The binder covers a surface made mostly of loops on a halocyanin domain-containing protein from Halobacteriales. Charged side chains, a pair of tyrosines and an exposed leucine all lie within its footprint.

Target sequence: MTLSRRRYLAALGGSAGVALAGCGGGDVNRTTYEAESVSAPEEVSDYVSASSNFDGTMVDLTGRDEIEVTVGVQGNGSYYAFGPPAITVSTGTTVTWRWTGRGNAHNVASQGGGPLNSSLTAEEGHTYDHTFEQSGVYLYKCNPHEFQGMKGAVVVE

The starting binder is an antibody Fv: VH: EVQLVESGGGLVQPKGSLKLSCAASGFTFSDKWMNWVRQAPGKGLEWVARIRTKSNSYATYYADSVKDRFTISRDDSQSMLYLQMNNLKTEDTAMYYCVRDVGNDDGDDDFLGLDYWGQGTLVTVSA VL: DIQMTQSTSSLSASLGDRVTISCRASQDIKEKLNWYQQKPDGTVKVLIYYAKYLASGVPSRFSGSGSGTDYSLTISNLEQEDIATYFCQQTLIPSVTFGGGTKLEIK

In silico complex, binder last:
């Protein structure tokens, strides 16, 4: 698989002397990956296309032991998106969801009977971890913002 | 660590005034809605007032029982929340809590929660 | 205003029991209901948001349920640290209101 570089934009906490041009804070907690994109399977595209930040592709993060998804990135009319909204990982990968604190409270909950069930919180820097031991398609959402399109997917290979 | 520290309580006669203060630390104060909640001795919790953030022009809300007598305000540069209480009545005797809201003006109003509470400051209104 | 009623003002149970605390709203509040715990020393924390979603750091033995006007908080496997008064709160309208509280004691 193609190697990729992981980049994190650390939150500056909104106190950086330059009154950030957005007059009250930008989207400083967004996670950016340098990785190949692959086409999403139909099941993923059908579900995640509700999210405004989904472009029809998954970020290919297979081969990594640990990766991070950001909760509360810009999308769906506010901070109602996961970033990246769709990823593929290997079995045994631990995915960490990290909250920006934007968009009020969010959670990470499986669509249907899957294993994901985080607390509901608005706390900046909160994390929720899950290690995927079985291959499959794992659709998930933020329950309060499901109808605004706050949806995501993890494909485990 | 989130901390909310109230001060300014005390004994006051009916029709008097007090101003409560709350010093906040451990979070970005300017991003969060803030509330006052009170509890009369031996009674339940009563929400008193809310103030929103600068992006909503610091909009305020009050319980009917205190409307036109109390004023909530904030100073984001000092991370301070205030409650000006005028024309006090014996019914206003209570522990007053400074309380952080989950809500901020990035999201919708459908989710309101009171996630961090101070230790309270006691206000006693008696003749 | 929306009235929130907790018909049971106090409750006794044994360690390890399952306890259910009820809350009724005067109108449909569309699951916009929170639960709070006030310890005997007066400290308050949120347990449940939006009728059923656990707040951060709250043990999984706490759960919430309900819809419309009728809601409940359940504590499974009751522990000594669960001695507290429990309040429901509606968040449907900006003038939020609390239930009267249910004091839980362990025998």
């Amino acid at each position: 698989m193609t190697l990729s570089r992981r980049r994190y934009l650390a939150a500056l906490g909104g106190s950086a002397g330059v009154a950030l041009a957005g007059c009250g804070g930008g989207d400083v907690n967004r996670t950016t990956y340098e990785a190949e994109s692959v086409s999403a399977p139909e099941e993923v595209s059908d579900y995640v296309s509700a999210s405004s930040n989904f472009d029809g592709t998954m970020v290919d993060l297979t081969g990594r032991d640990e990766i991070e998804v950001t909760v509360g990135v810009q999308g769906n009319g506010s901070y109602y998106a996961f970033g990246p909204p769709a990823i593929t990982v290997s079995t045994g990968t631990t995915v960490t969801w990290r909250w920006t604190g934007r968009g009020n409270a969010h959670n990470v909950a499986s669509q249907g009977g899957g294993p994901l069930n985080s607390s509901l919180t608005a706390e900046e820097g909160h994390t929720y971890d899950h290690t995927f031991e079985q291959s499959g398609v794992y659709l998930y959402k933020c329950n309060p913002h499901e109808f605004q399109g706050m949806k995501g997917a993890v494909v485990v290979e | 660590e989130v901390q909310l520290v109230e001060s300014g309580g005390g004994l006051v006669q009916p029709k008097g005034s007090l101003k409560l203060s709350c010093a906040a630390s451990g979070f970005t104060f300017s991003d969060k809605w803030m509330n006052w909640v009170r509890q009369a001795p031996g009674k339940g919790l009563e929400w008193v007032a809310r103030i929103r953030t600068k992006s909503n022009s610091y909009a305020t809300y009050y319980a009917d029982s205190v409307k036109d007598r109390f004023t909530i305000s904030r100073d984001d540069s000092q991370s301070m929340l205030y409650l000006q209480m005028n024309n006090l009545k014996t019914e206003d005797t209570a522990m007053y809590y400074c309380v952080r809201d989950v809500g901020n003006d990035d999201g919708d109003d459908d989710f309101l929660g009171l996630d961090y509470w101070g230790q309270g400051t006691l206000v006693t209104v008696s003749a | 205003d929306i009235q929130m009623t907790q018909s049971t003002s106090s409750l006794s149970a044994s360690l390890g029991d399952r306890v259910t605390i009820s809350c009724r709203a005067s109108q449909d509040i569309k699951e916009k209901l929170n639960w709070y715990q006030q310890k005997p020393d007066g400290t308050v924390k949120v347990l449940i948001y939006y009728a059923k979603y656990l707040a951060s750091g709250v043990p999984s033995r706490f759960s919430g349920s309900g819809s419309g006007t009728d809601y409940s908080l359940t504590i499974s496997n009751l522990e000594q640290e669960d001695i507290a008064t429990y309040f429901c709160q509606q968040t449907l309208i900006p003038s939020v209101t609390f239930g009267g509280g249910t004091k839980l004691e362990i025998k």

Residues are numbered sequentially along each chain, not by an antibody scheme. Binder residues carry VH or VL, and residues without a chain name belong to the target. At the start, CDR-H3 meets the loops around Y80, R102 and E123, while VL lies against L120 and N143. Every structure and outcome here is a computed prediction, and none rests on a binding measurement. Each variant is compared with the parent sequence, meaning the best design up to that point.

What does VH G107S do in CDR-H3, where the glycine only grazes S78, Y80, G103 and N104?

The substitution is predicted to leave the stability of the complex about the same, so the parent sequence stays. Serine rests against Y80 and hydrogen-bonds to it, and VH D106 gains a hydrogen bond to the G103 backbone. However, the backbone of VH D108 loses its bond to Y80, so the gains and the loss may cancel.

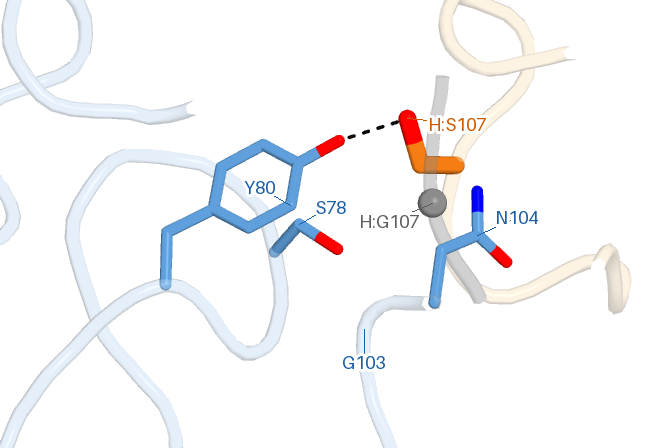
VH G107S near S78, Y80, G103 and N104, with the old side chain in gray, the new one in orange and target residues in blue. Throughout, dashed lines are the polar contacts of just the one model drawn; a bond that most other predictions lack is treated as absent in the text.

The framework residue VL Y49 lies against L120. How does VL Y49M fare?

This variant is predicted to stabilize the complex and becomes the parent sequence. Methionine keeps the L120 contact, and a close approach between two negative charges, VH D115 and target E123, disappears. A flexible nonpolar chain may fit the leucine better, though the eased repulsion could also contribute.

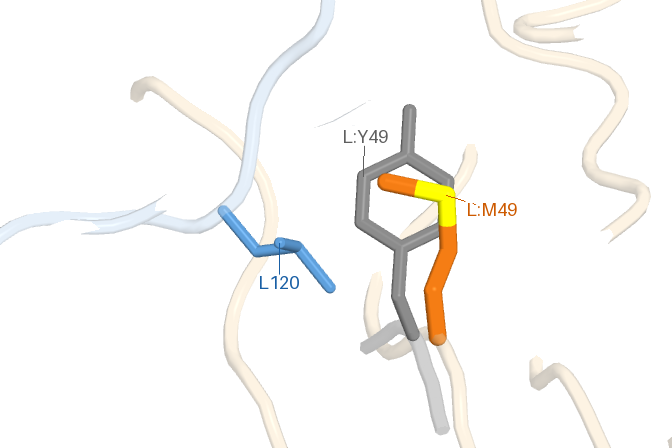
VL Y49M beside target L120.

In CDR-H3, VH D106 forms a salt bridge with R102, contacts Y79 and R102, and makes backbone-mediated hydrogen bonds with S78 and G103. What follows from VH D106W?

Predicted stability hardly moves, and the substitution is not kept. Tryptophan preserves the S78 bond and the Y79 contact but gives up R102 and G103. VH N104 picks up both of those residues, which may compensate, while VH D115 again comes close to E123.

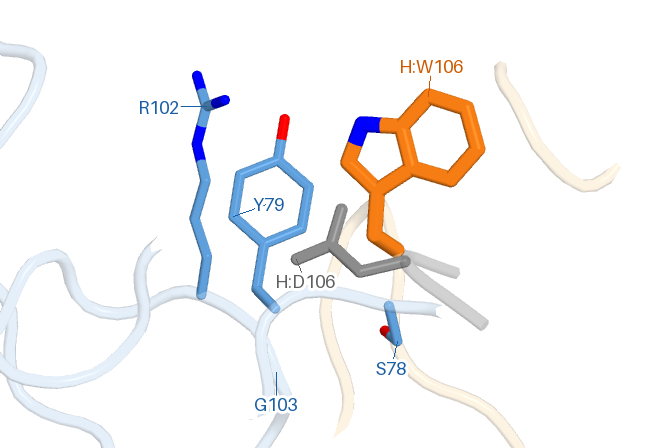
VH D106W with target S78, Y79, R102 and G103.

VL Y53, in CDR-L2, rests on L120 and N143. What is the effect of VL Y53M?

It is predicted to destabilize the complex greatly, so the tyrosine stays. Methionine still touches both residues and also reaches P144, so the contacts alone do not explain the loss. Perhaps a flat, rigid ring fits here in a way that a flexible chain cannot.

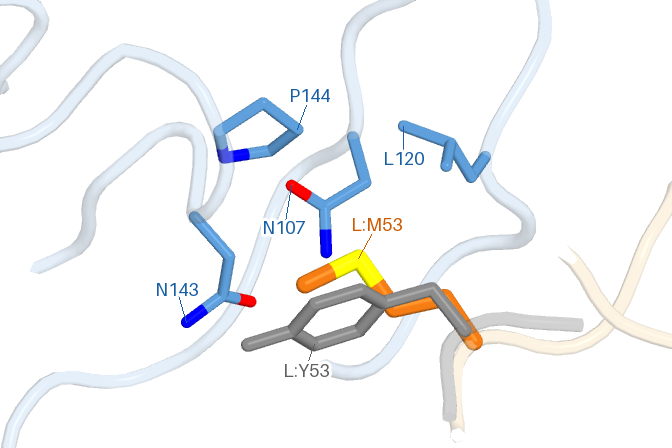
VL Y53M among target N107, L120, N143 and P144.

What if the same tyrosine, against L120 and N143, loses its hydroxyl through VL Y53F?

The complex is predicted to be about as stable as before, and the parent sequence is retained. Phenylalanine makes the same contacts. This suggests that the ring does the useful work and the hydroxyl adds little.

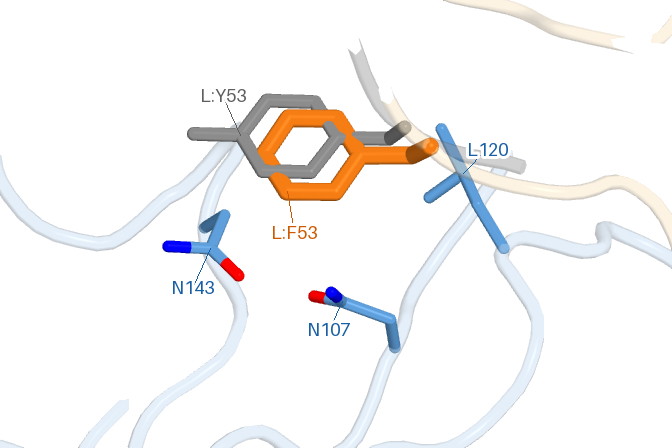
VL Y53F with target N107, L120 and N143.

In CDR-H1, VH D31 just brushes R102. Does VH D31S change anything?

No appreciable change in stability is predicted, and the variant is set aside. Serine has no lasting contact with the target, and VH D115 moves near E123. Despite its complementary charge, the aspartate seems to gain little from such a marginal encounter with arginine.

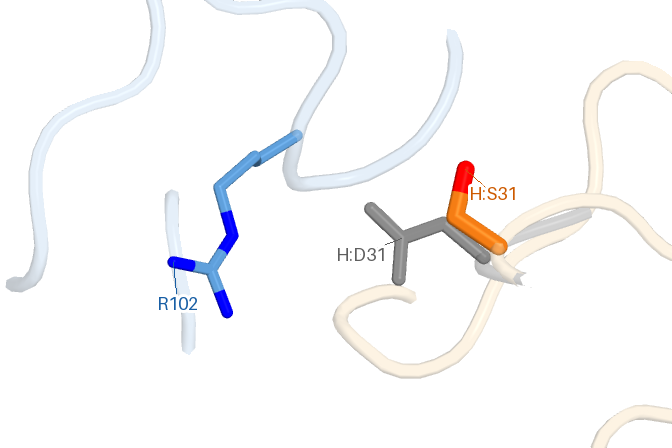
VH D31S near target R102.

VH D106K reverses the charge of the aspartate that pairs with R102 and touches S78, Y79 and G103. How does the complex respond?

The lysine is predicted to destabilize it severely and is dropped. The binder cannot be placed reliably on the target, so no new contacts can be described. Since neutral tryptophan is tolerated here, repulsion between lysine and R102 is a likelier cause than the missing salt bridge alone.

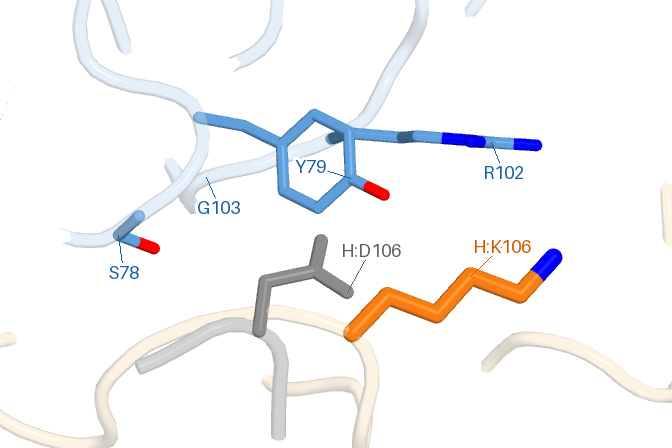
VH D106K with target S78, Y79, R102 and G103.

What happens when VL Y53I puts a branched aliphatic side chain in place of the ring on L120 and N143?

This substitution is predicted to destabilize the complex, leaving the parent sequence in place. Isoleucine touches N107 and S119 as well as the original partners, but the hydrogen bond between the backbones of VL L54 and target L120 is lost. Branching close to the main chain may disturb how these loops meet.

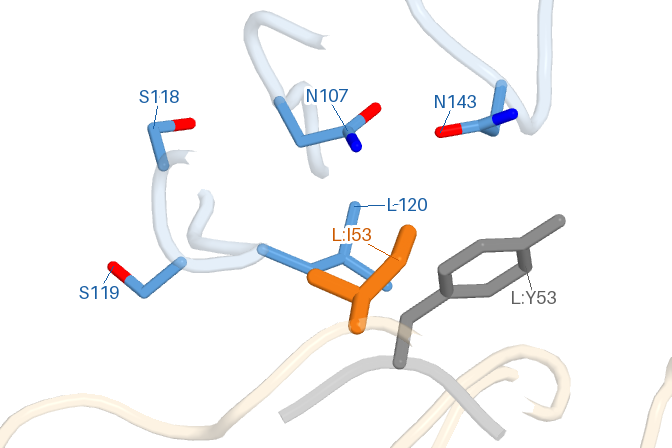
VL Y53I among target N107, S118, S119, L120 and N143.

VH V102, in CDR-H3, sits against A122. What comes of VH V102N?

The prediction is a strongly destabilized complex, so valine is retained. Asparagine only skims target N104, A105 and A122, and VH D115 draws close to E123. A polar amide is costly to remove from water, and these alanines probably offer it little in return.

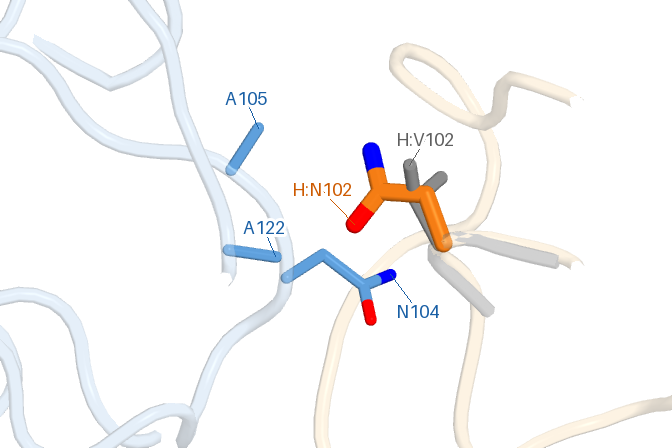
VH V102N near target N104, A105 and A122, with the old binder laid onto the new pose.

How does VH D31W fare, replacing the CDR-H1 aspartate that lightly touches R102?

Tryptophan is predicted to stabilize the complex, and it joins VL Y49M in the parent sequence. It lies against both R102 and E124. Its broad ring probably covers surface that aspartate and serine are too short to reach, so an indifferent result with a small residue need not rule out a position.

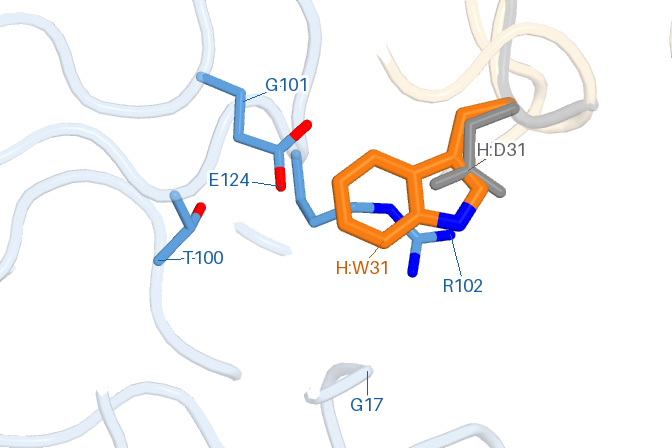
VH D31W with target T100, G101, R102 and E124 among the residues drawn.

VL Y53T exchanges the tyrosine on L120 and N143 for a small polar residue. What is the result?

The variant is predicted to destabilize the complex markedly and is discarded. Threonine contacts N107 and L120 but no longer N143. Elsewhere, VH V102 gains contact with A105 and VH F111 with L120, yet these apparently cannot make up for the missing ring.

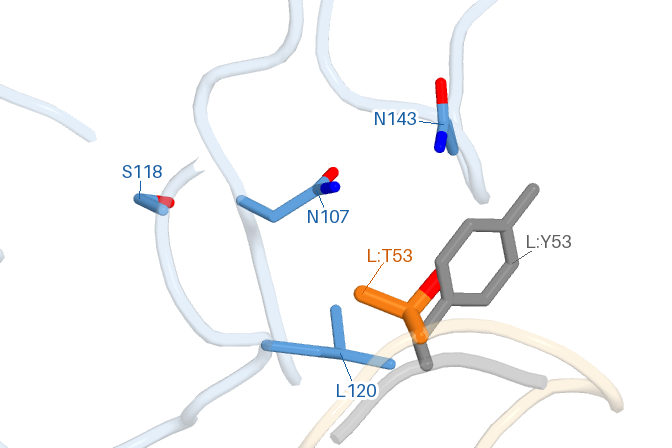
VL Y53T with target N107, S118, L120 and N143.

VH S55, in CDR-H2, has no persistent contact with the target. What does VH S55A do?

Its predicted effect is roughly neutral, and serine stays. Alanine does not engage the target either, which probably explains the result. Over in CDR-H3, target N104 gains a contact with VH V102 and loses a hydrogen bond to the backbone of VH N104.

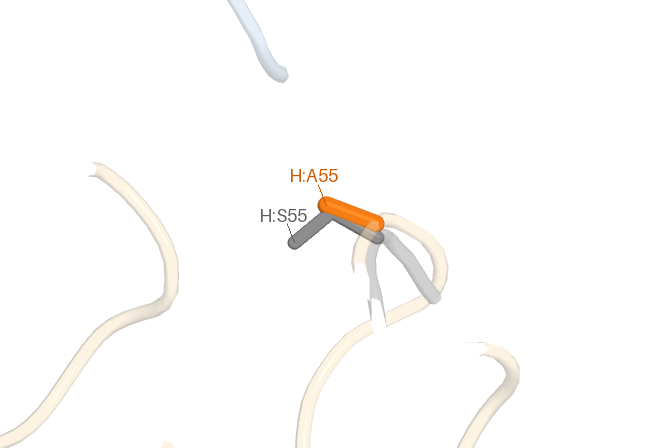
VH S55A, with no target residue near enough to draw.

With VH W31 now in the parent sequence, how does VL Y53I compare with the tyrosine on L120 and N143?

In this background it is predicted to destabilize the complex greatly, and it is not adopted. Isoleucine touches N107, L120 and N143, and VH F111 gains contact with L120. As with methionine, a longer list of neighbours seems no substitute for aromatic shape.

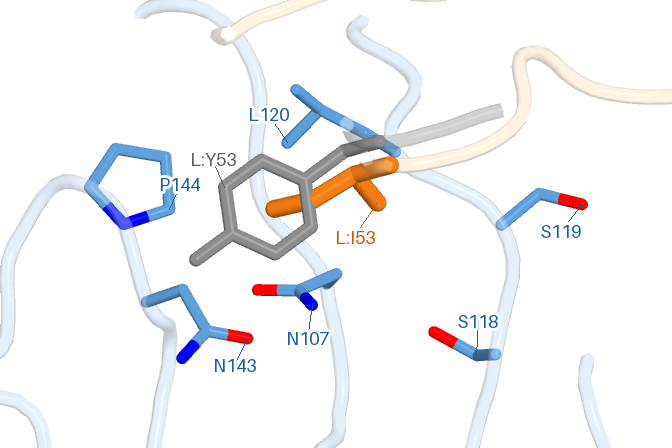
VL Y53I among target N107, S118, S119, L120, N143 and P144.

In the current parent sequence, VH D108 of CDR-H3 makes only glancing contact with Y80. What follows from VH D108S?

Stability is predicted to stay much the same, so the aspartate remains. Serine touches Y80 just as lightly. The negative charge at this position appears to contribute little.

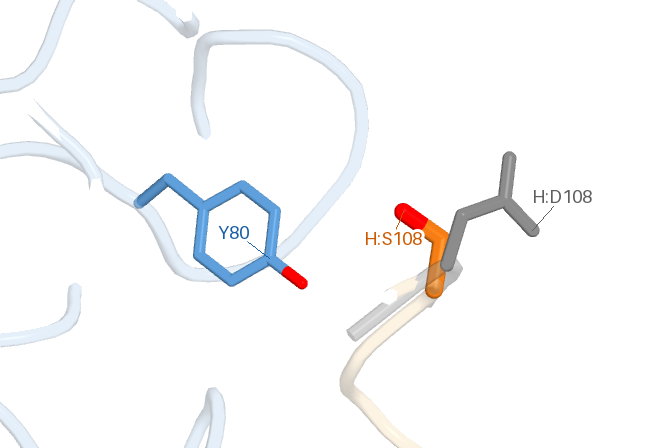
VH D108S beside target Y80.

What if VH V102Y places an aromatic ring where valine meets A122?

The substitution is predicted to destabilize the complex and is left out. Tyrosine contacts A105 as well as A122, so lost contact is not the explanation. Taken with the asparagine variant, this suggests a site suited to a compact nonpolar side chain.

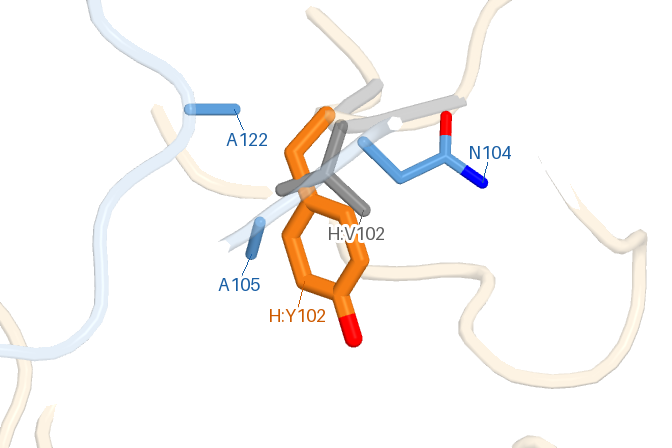
VH V102Y with target N104, A105 and A122.

VH R100, at the base of CDR-H3, forms a salt bridge with E123. What is the effect of VH R100Y?

Tyrosine is predicted to destabilize the complex substantially, and arginine is kept. The new ring finds no steady partner on the target, and VH W31 loses its contact with E124. Removing a positive charge beside these glutamates may be costly, and the arginine may also help position the neighbouring binder loops.

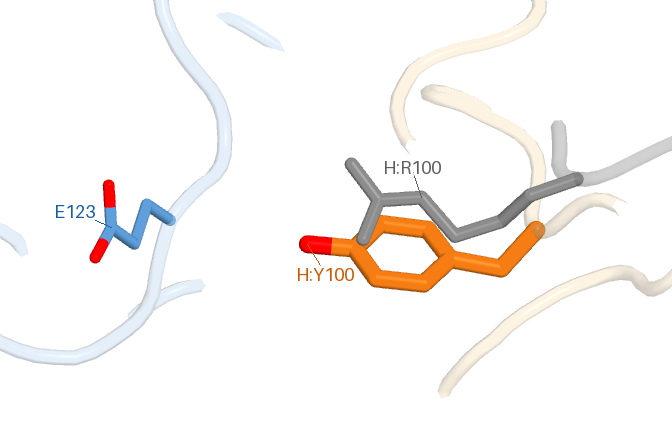
VH R100Y near target E123.

In CDR-H3, VH N104 hydrogen-bonds to the G101 backbone and, through its own backbone, to target N104. How does VH N104D fare?

It is predicted to stabilize the complex and is carried forward. Aspartate forms a salt bridge with R102 and a hydrogen bond to the G103 backbone. VH V102 gains contact with target N104 and A105, and VH D109 with Y80. Meanwhile VH R100 loses its bridge to E123, VH D106 its bond to G103, and VH F111 its contact with A105. The new charge pair plausibly drives the gain, although much of the loop's contact pattern shifts with it.

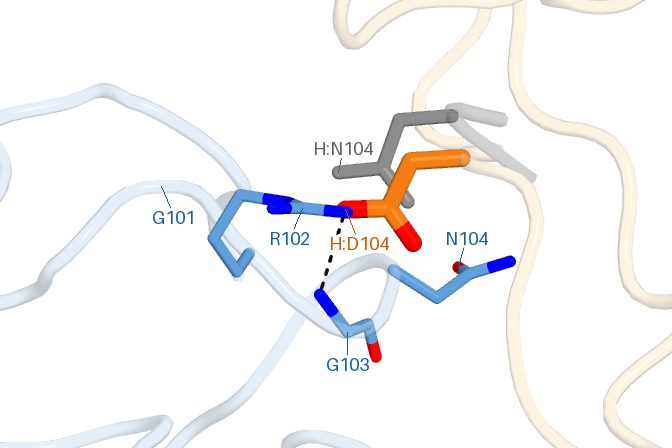
VH N104D with target G101, R102, G103 and N104.

The best design combines VH D31W/N104D with VL Y49M. Relative to the start, it is predicted to stabilize the complex greatly, and its interface is modelled with confidence.

Its sequence is: VH: EVQLVESGGGLVQPKGSLKLSCAASGFTFSWKWMNWVRQAPGKGLEWVARIRTKSNSYATYYADSVKDRFTISRDDSQSMLYLQMNNLKTEDTAMYYCVRDVGDDDGDDDFLGLDYWGQGTLVTVSA VL: DIQMTQSTSSLSASLGDRVTISCRASQDIKEKLNWYQQKPDGTVKVLIMYAKYLASGVPSRFSGSGSGTDYSLTISNLEQEDIATYFCQQTLIPSVTFGGGTKLEIK

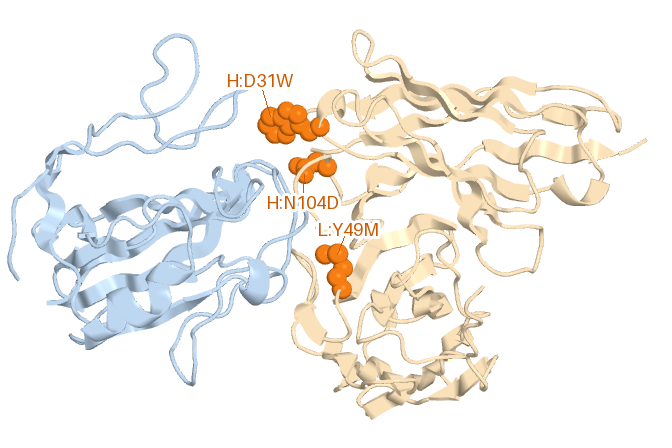
The whole final complex, with the target in pale blue, the binder in pale orange and side chains that differ from the start as orange spheres.

Against this target, the predictions favor surrounding R102 with aspartates at VH 104 and 106 and a tryptophan at VH 31 that also reaches E124. Around L120, they favor methionine at VL 49 and an aromatic ring, tyrosine or phenylalanine, at VL 53, with the backbone hydrogen bond from VL L54 preserved. VH 102 is best kept compact and nonpolar against A105 and A122. Arginine is preferred to tyrosine at VH 100, although its salt bridge is absent from the final model. That model also has VH T28 on E124, VH D109 on Y80 and H145, VH F111 on target N104 and VL Y50 on P144, none of them tested by substitution.

The changes tried at VH 55, 107 and 108 make little predicted difference. Those to avoid are a positive charge at VH 106, a polar or bulky residue at VH 102, and loss of the ring at VL 53, even when the replacement touches more of the target.